Scientist: The target is an Aeromonadaceae peptidase S24/S26A/S26B/S26C domain-containing protein: MIARYKNVNLEWLATGEGPKYPGDHSVDTAIAVSKDEFDEEYALVDGYHVTVSTGHGAFNGDDTPVMRRLAFRRKWLKYRNFKPEQLKVVFAKGDSMEPTINSGDSLLINLASTRPIDGEIFVVRLGDDLYAKRIQKRWDGAIELLSDNKEYKEQVIPASELDRLAIIGQVVWIGKDVGK

The starting binder is a nanobody: QVQLVESGGGLVQPGGSLRLSCAASGSNVSINTMGWYRQAPGKQRELVAHIAIFGLTKYADSVKGRFTISRDNAKNTVYLQMNSLKPEDTAVYYCNEERGLGSFFGEPVPGAKDSWGQGTQVTVSS

Co-folded model of the target and the binder:
């Protein structure tokens, strides 16, 4: 049964802080969904102010506290075979993955998926910076890092230099703010 | 060139505490997987704790609740706070930076291409 949300304290729903119901300030709290009912249907995924470059930008985050949480239906997570504790949200900056990823897009990263999958998008670390790139494996063990924006050249990491590359996780969902 | 310099080891009585430090250069500890390993005489080097991007941590079962890994990104330094020390904790402790395509959720095994410090001795005895 999916409970309907009415008169739930919106600060609590967005952050998990403050009173769950506005009982001190509202007369219409009787229909609110319990925390247990919410947790049965939704998992919260932590979002970080860790800017992931999709162009020539540098990583501009530090290891800061969670800035926000996004709720995902557990049914959808189960359908995708995702474990919520292995997911994180970060933000894209730059244009190297246009039109697939635009600057300001939210990226859902599956941290358990670190094995290269041809044609899929990953967050990778190159040196001291994070990038979103499409990965292609070569027969000779090299890794190609591809930008969807054709104005950017591909990068080829030879097998002998793969220690300079780390795969942080696979981009599995993109949240776009469109319209006003 | 990554360089890792450990400090803070020494002799301590059982039940005591030490804090190990690992100052890194040529590396960004905020986004790299950094770890502490230890090696007792005649044993293989084993994971003690590691910390990854987003502050994700993992501990060996033998140290859970007693040891805490942390980092100071401004100083580019990783710490291991060791409390309630036991004689079994006696070992050389090494700072590690994971290199290559490793996975934080997999079983960590020291890689040949990882960066290592020179080690600091911790001795727990009466």
């Amino acid at each position: 049964m999916i409970a309907r949300y009415k008169n739930v304290n919106l600060e609590w729903l967005a952050t998990g802080e403050g009173p769950k119901y506005p009982g001190d300030h509202s007369v219409d709290t009787a229909i609110a969904v319990s925390k247990d009912e919410f947790d049965e249907e939704y998992a919260l995924v932590d979002g970080y102010h860790v800017t992931v470059s999709t162009g020539h930008g540098a990583f501009n985050g530090d290891d800061t506290p969670v800035m926000r949480r996004l709720a995902f239906r557990r049914k959808w997570l189960k359908y995708r075979n995702f474990k919520p504790e292995q997911l994180k949200v970060v933000f894209a900056k730059g244009d190297s993955m246009e039109p697939t990823i635009n600057s300001g897009d939210s990226l859902l990263i599956n941290l358990a998926s670190t094995r290269p999958i041809d044609g899929e998008i990953f967050v990778v670390r190159l040196g001291d910076d994070l990038y979103a790139k499409r990965i292609q494996k070569r027969w000779d063990g090299a890794i190609e890092l591809l930008s969807d924006n054709k104005e950017y050249k591909e990068q080829v990491i030879p097998a002998s230099e793969l220690d300079r590359l780390a795969i942080i996780g696979q981009v599995v969902w993109i949240g776009k703010d469109v319209g006003k | 060139q990554v360089q890792l310099v450990e400090s803070g080891g020494g002799l301590v009585q059982p039940g005591g505490s030490l804090r190990l430090s690992c100052a890194a250069s040529g590396s960004n500890v905020s986004i790299n997987t950094m770890g502490w390993y230890r090696q007792a005489p005649g044993k293989q080097r084993e994971l003690v704790a590691h910390i990854a991007i987003f502050g994700l941590t993992k501990y060996a079962d033998s140290v859970k609740g007693r040891f805490t890994i942390s980092r100071d990104n401004a100083k580019n330094t990783v710490y291991l706070q060791m409390n309630s020390l036991k004689p079994e904790d006696t070992a050389v402790y090494y700072c590690n930076e994971e290199r290559g395509l490793g996975s934080f959720f997999g079983e960590p095994v020291p890689g040949a291409k990882d960066s290592w410090g020179q080690g600091t001795q911790v001795t727990v005895s009466s």

With both numbered sequentially, not by an antibody scheme, how does it sit?

Colleague: All structures and outcomes here are computed, with each effect judged by a structure prediction model's interface score and nothing measured in a lab. CDR1 lies against the target's Phe59, Arg125, Asp128 and Leu130. CDR2 sets Ile53 against target Leu130 and Ile168, and Phe54 among target Tyr48, Lys88, Val90 and Leu111. CDR3 reaches target Asp163, Leu165 and Ile167, with its Phe105 on target Gln86, Leu111 and Ala112.

Scientist: Mutations are always in the binder, and the contacts we name are on the target. What about serine in place of Gly55, which has no steady contact, and asparagine in place of Gly100, whose backbone hydrogen-bonds to Asp163?

Colleague: Predicted affinity decreases, so the start remains the working design. Asn100 loses that bond, and neighbouring binder Leu101 leaves Leu165 and Ile167. Glycine may permit a close approach that a side chain hinders.

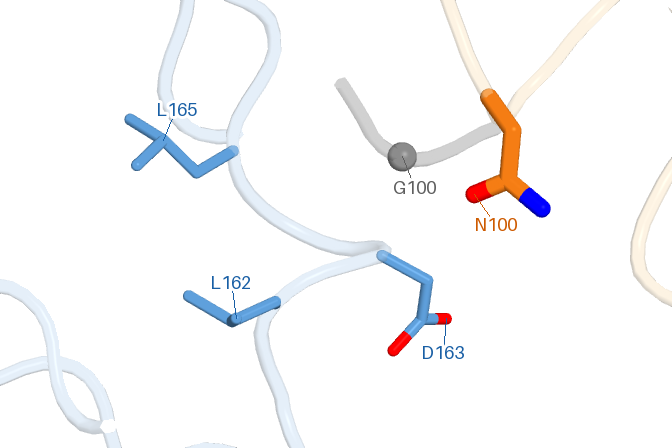
Asparagine in place of Gly100 near target Leu162, Asp163 and Leu165, with old side chains gray, new ones orange and target residues blue. The close-ups each come from a single predicted structure, whose polar contacts are dashed; the description keeps to bonds found in a majority of the models.

Scientist: Round two puts aspartate in place of Asn28, threonine in place of Ile31 and glycine in place of Leu56. Asn28 contacts Asp128, Ile31 lies against Phe59, Arg125, Asp128 and Leu130, and Leu56 grazes Lys88 and Leu111.

Colleague: That is a far poorer predicted binder, with no reliable placement. An acid beside target Asp128 and lost hydrophobic surface could both contribute.

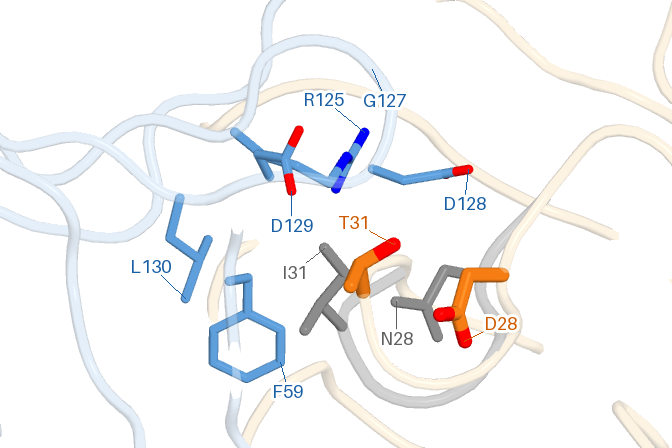
Threonine at 31 and aspartate at 28, overlaid on the earlier pose near target Phe59, Arg125 and Asp128.

Scientist: And leucine in place of Phe54, from the Tyr48 patch, with glutamate in place of Arg99, which hydrogen-bonds to Asp163's backbone?

Colleague: It comes out far behind in the prediction, and its position is uncertain. Leucine may underfill the patch, while glutamate could repel target Asp163.

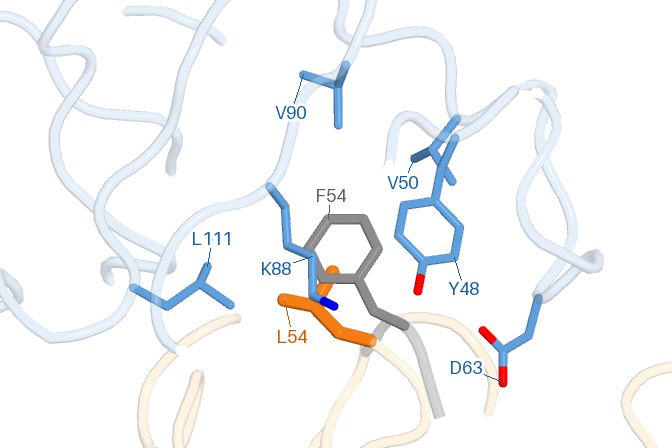
Leucine at 54, overlaid on the earlier pose near target Tyr48, Lys88, Val90 and Leu111.

Scientist: What of arginine in place of Asn32, which hydrogen-bonds to Arg125, and isoleucine in place of Leu101, which touches Leu165 and Ile167?

Colleague: This is superior by the score and becomes the working design. Arg32 forms a salt bridge with Asp128 and a hydrogen bond to Gly127's backbone, which probably outweigh the like charge of nearby target Arg125. Ile101 keeps only Ile167, and its share of the gain is unclear.

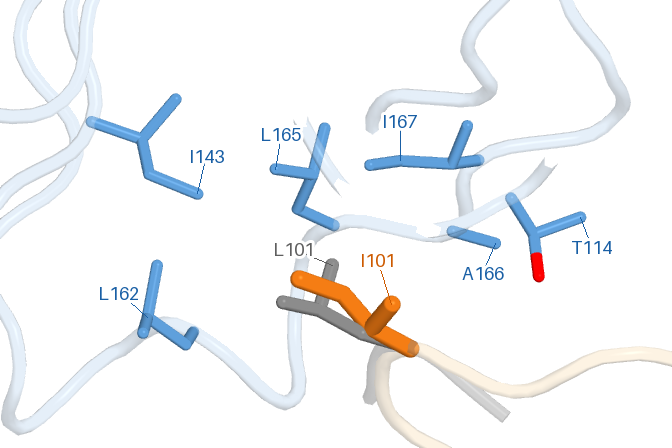
Isoleucine at 101, near target Leu165, Ala166 and Ile167.

Scientist: Now tyrosine in place of Ser30, lysine in place of Leu56 and arginine in place of Ser103? The originals only brush the target, near Phe59, Lys88 and Thr114 respectively.

Colleague: Predicted affinity decreases sharply. Tyr30 skims Phe59, and neither new charge finds a steady partner. Binder residues 31 and 101 actually gain backbone bonds, so the contacts don't explain the drop.

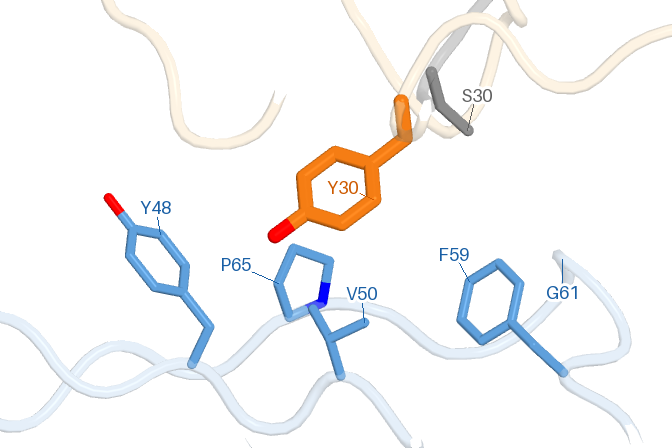
Tyrosine at 30, near target Phe59 and Gly61.

Scientist: Take arginine in place of Asn28, asparagine in place of Arg32 and asparagine in place of Lys113. The first two old residues engage Asp128, and Lys113 pairs with Asp163.

Colleague: The variant is expected to be a weaker binder. Arg28 hydrogen-bonds to Asp128's backbone and Asn32 to Arg125, but the salt bridges from 32 and 113 vanish, which is the likely cost.

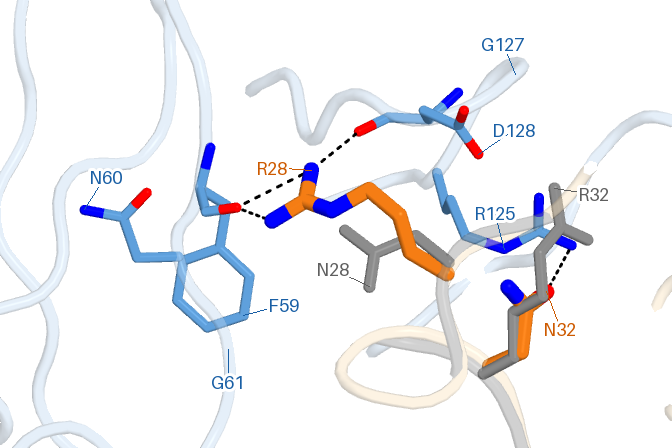
Arginine at 28 and asparagine at 32, near target Arg125, Gly127 and Asp128.

Scientist: Round seven has leucine in place of Arg32, Asp128's partner; leucine in place of Ile53, which touches Phe59, Leu130 and Ile168; and arginine in place of Gly102, which grazes Thr114 and Ile167.

Colleague: It is markedly inferior by the score. Leu32 rests on Arg125 without polar bonds, Leu53 hardly reaches Leu130 and Ile168, and Arg102 adds no contact. Both charge pairing and close fit seem to suffer.

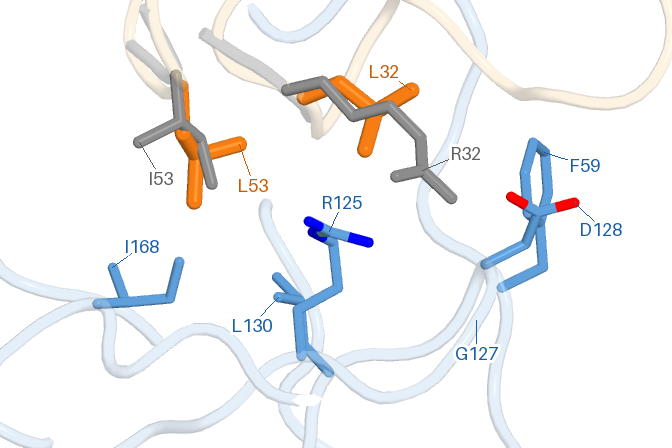
Leucines at 32 and 53, near target Arg125, Asp128, Leu130 and Ile168.

Scientist: How about valine in place of Ile31, arginine in place of Leu56 and arginine in place of Lys113? Ile31 touches Phe59, Arg125 and Asp128, Leu56 skims Lys88 and Leu111, and Lys113 bridges to Asp163.

Colleague: Predicted affinity decreases steeply, and the binder shifts. Val31 trades Phe59 for Leu130, Arg56 makes only glancing contacts, and Arg113 keeps the bridge. That points tentatively to 31 or 56.

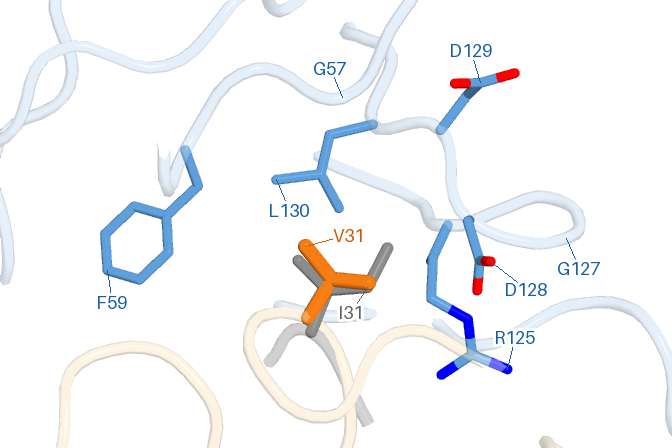
Valine at 31, near target Phe59, Arg125, Asp128 and Leu130.

Scientist: And isoleucine in place of Asn28, whose backbone bonds to Asp128, with lysine in place of Arg99, now salt-bridged to Asp163?

Colleague: The pair comes out ahead in the prediction, and both join the working design. Ile28 keeps the bond, which needs no polar side chain, while Lys99 loses its bridge. Elsewhere, binder Leu56 meets Lys88, Arg71 pairs with Asp63, and Ile101 gains a backbone bond to Leu165, so the benefit may be indirect.

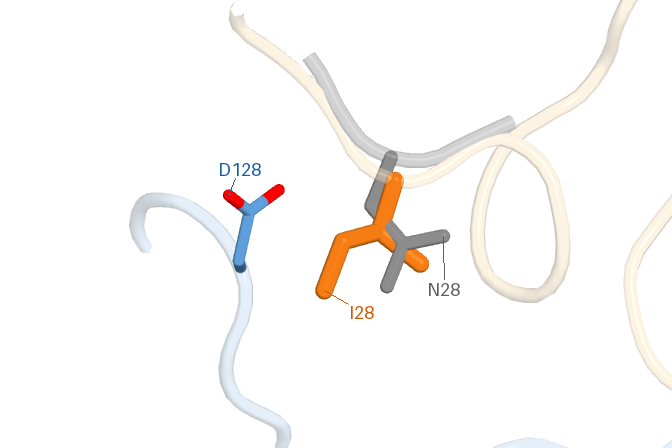
Isoleucine at 28, beside target Asp128.

Scientist: Suppose we put asparagine in place of Arg32, which bridges to Asp128, and phenylalanine in place of Ile101, which holds Leu165 and Ile167?

Colleague: That gives a poorer predicted binder. Phe101 additionally reaches Pro116 and Leu162, but the salt bridge goes, as do backbone bonds from binder positions 28, 100 and 101. Extra hydrophobic contact apparently cannot compensate.

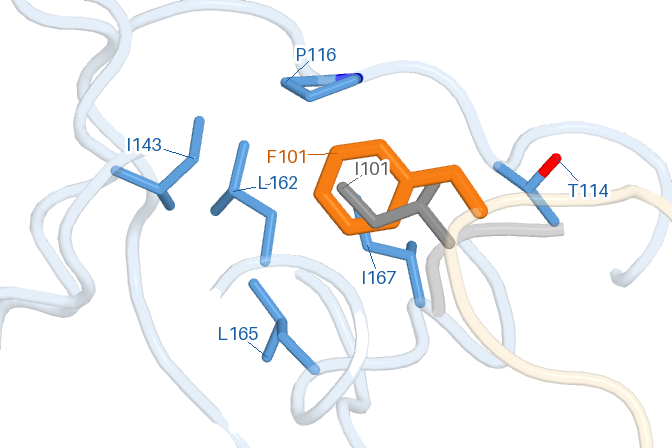
Phenylalanine at 101, near target Pro116, Leu162, Leu165 and Ile167.

Scientist: What about phenylalanine in place of Ile31, against Phe59, Arg125 and Asp128, and isoleucine in place of Ser103, against Thr114?

Colleague: A much weaker binder is expected, with no dependable pose. Either larger side chain might crowd its site.

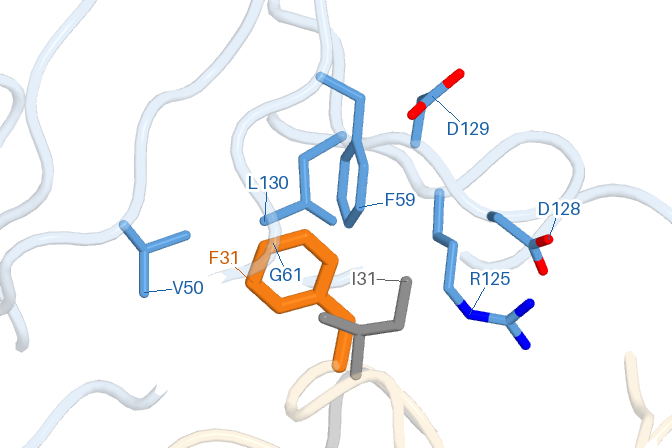
Phenylalanine at 31, near target Phe59, Arg125 and Leu130.

Scientist: Round twelve puts tyrosine in place of Ser30, serine in place of Ala52 and isoleucine in place of Leu56. The first two barely reach Asp63, and Leu56 leans on Lys88.

Colleague: It falls far behind in the prediction and cannot be placed confidently, leaving no contacts to interpret. It shares Tyr30 and the loss of Leu56 with round five, so both are suspect.

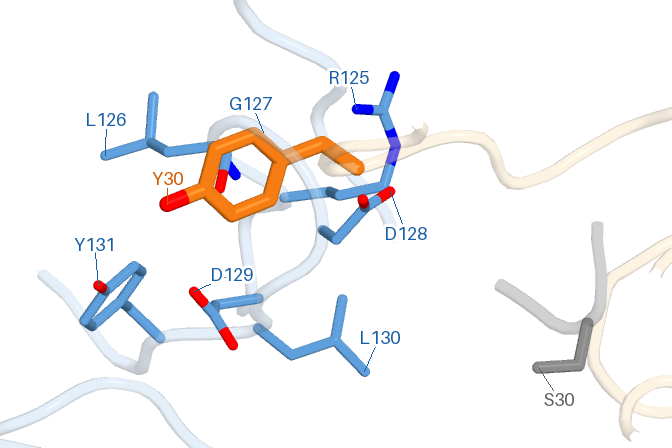
Tyrosine at 30, overlaid on the earlier pose near target Arg125, Asp128 and Leu130.

Scientist: And threonine in place of Ile31 with alanine in place of Arg32, both of which contact Arg125 and Asp128?

Colleague: By the score, that is greatly inferior. Thr31 touches Phe59 and hydrogen-bonds to Arg125, but Ala32 is too short to reach Asp128. Binder Glu97 gains a salt bridge to Arg125, yet contacts loosen in CDR2 and CDR3, suggesting that CDR1 steadies the whole interface.

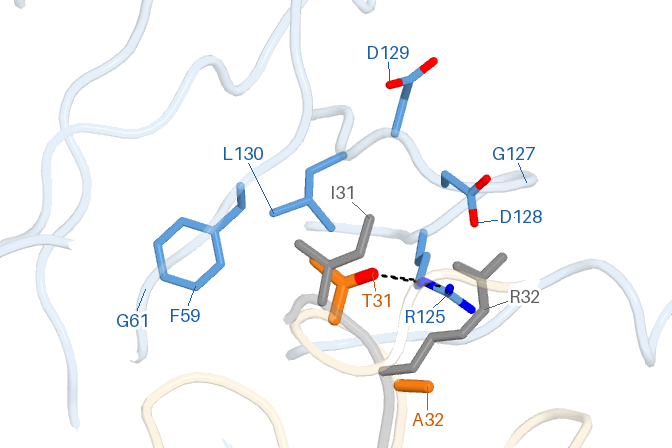
Threonine at 31 and alanine at 32, near target Phe59, Arg125 and Asp128.

Scientist: What if those two mutations come with serine in place of Ile101, which lies on Leu165 and Ile167?

Colleague: Predicted affinity again decreases greatly against the working design, now without a credible pose. Serine probably strips away a second hydrophobic anchor.

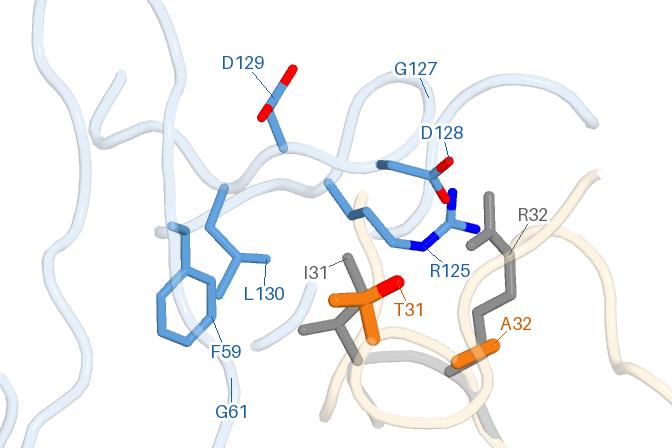
Threonine at 31 and alanine at 32, overlaid on the earlier pose near target Arg125 and Asp128.

Scientist: Consider tyrosine in place of Phe54, glutamate in place of Gly100 and threonine in place of Ser103. The originals contact the Tyr48 patch, Asp163 and Thr114 respectively.

Colleague: The result is a much poorer predicted binder whose placement is unresolved. A hydroxyl may not suit that largely hydrophobic patch, and glutamate would bring bulk and like charge to target Asp163.

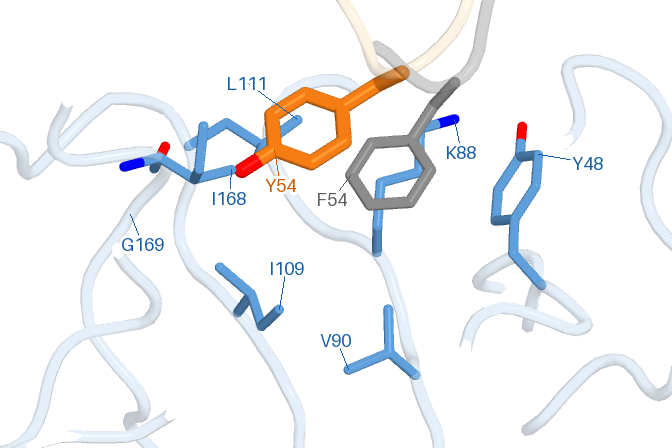
Tyrosine at 54, overlaid on the earlier pose near target Tyr48, Val90 and Leu111.

Scientist: How about methionine in place of Ile31, aspartate in place of Gly55 and arginine in place of Gly102? Ile31 touches Phe59, Arg125 and Asp128, Gly55 grazes Asp63, and Gly102's backbone bonds to Thr114.

Colleague: This is expected to be a stronger binder, and all three enter the working design. Met31 lies on Leu130 and bonds to Arg125 through its backbone. Asp55 has no steady partner, Arg102 keeps the Thr114 bond, and binder Arg71 loses its bridge. Flexible methionine may fit better, though no variant isolates it.

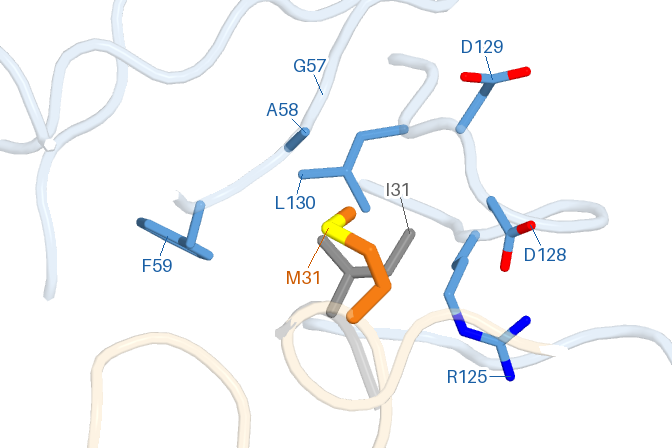
Methionine at 31, near target Phe59, Arg125 and Leu130.

Scientist: And leucine in place of Arg32, proline in place of Leu56 and asparagine in place of Lys113? These currently contact Asp128, Leu111 and Asp163 respectively.

Colleague: It comes out far behind in the prediction, with no trustworthy pose. Two salt-bridging side chains are removed, and proline may distort CDR2.

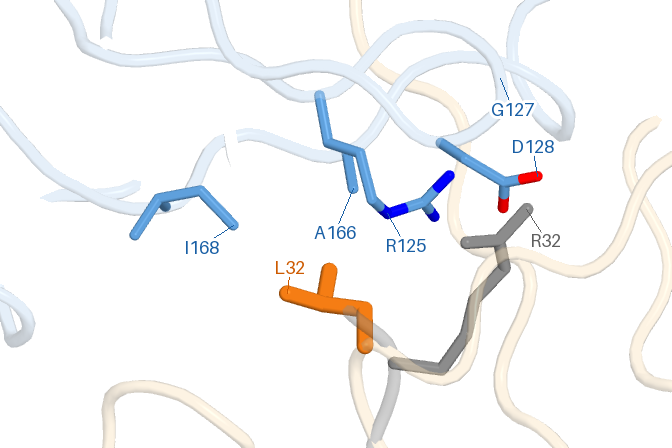
Leucine at 32, overlaid on the earlier pose near target Arg125, Gly127 and Asp128.

Scientist: Which design is best overall?

Colleague: The one from round sixteen: QVQLVESGGGLVQPGGSLRLSCAASGSIVSMRTMGWYRQAPGKQRELVAHIAIFDLTKYADSVKGRFTISRDNAKNTVYLQMNSLKPEDTAVYYCNEEKGIRSFFGEPVPGAKDSWGQGTQVTVSS

It carries Ile28, Met31, Arg32, Asp55, Lys99, Ile101 and Arg102, and is a far better predicted binder than the start, with a confidently modelled interface.

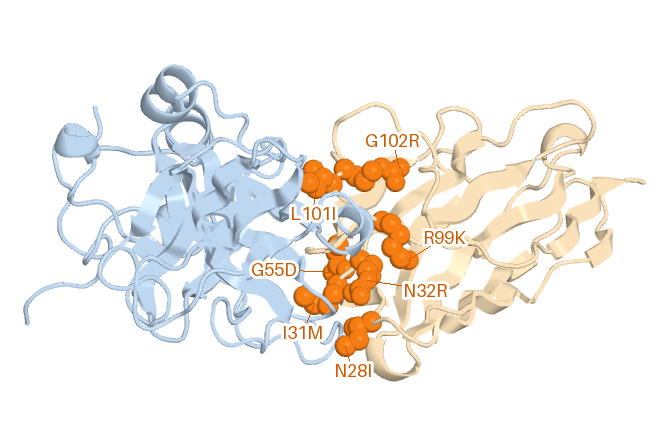
The final complex, with the target pale blue, the binder pale orange and side chains that differ from the start as orange spheres.

Scientist: So what does this target want?

Colleague: The predictions favor positive side chains facing its aspartates: binder Arg32 at Asp128 and Lys113 at Asp163. They favor hydrophobic ones between and beside them, with Met31 and Ile53 at Leu130, Phe54 in the Tyr48 patch, Leu56 and Phe105 at Leu111, and Ile101 on Leu165 and Ile167. Backbone bonds from binder positions 28, 31 and 100 to 102 complete the interface, with glycine apparently best kept at 100.

They disfavor acids facing those aspartates, uncharged residues at 32, smaller or aromatic residues at 31, tyrosine at 30, and replacing Phe54, Leu56 or Ser103. Because the mutations come in groups, each single-position preference remains an inference.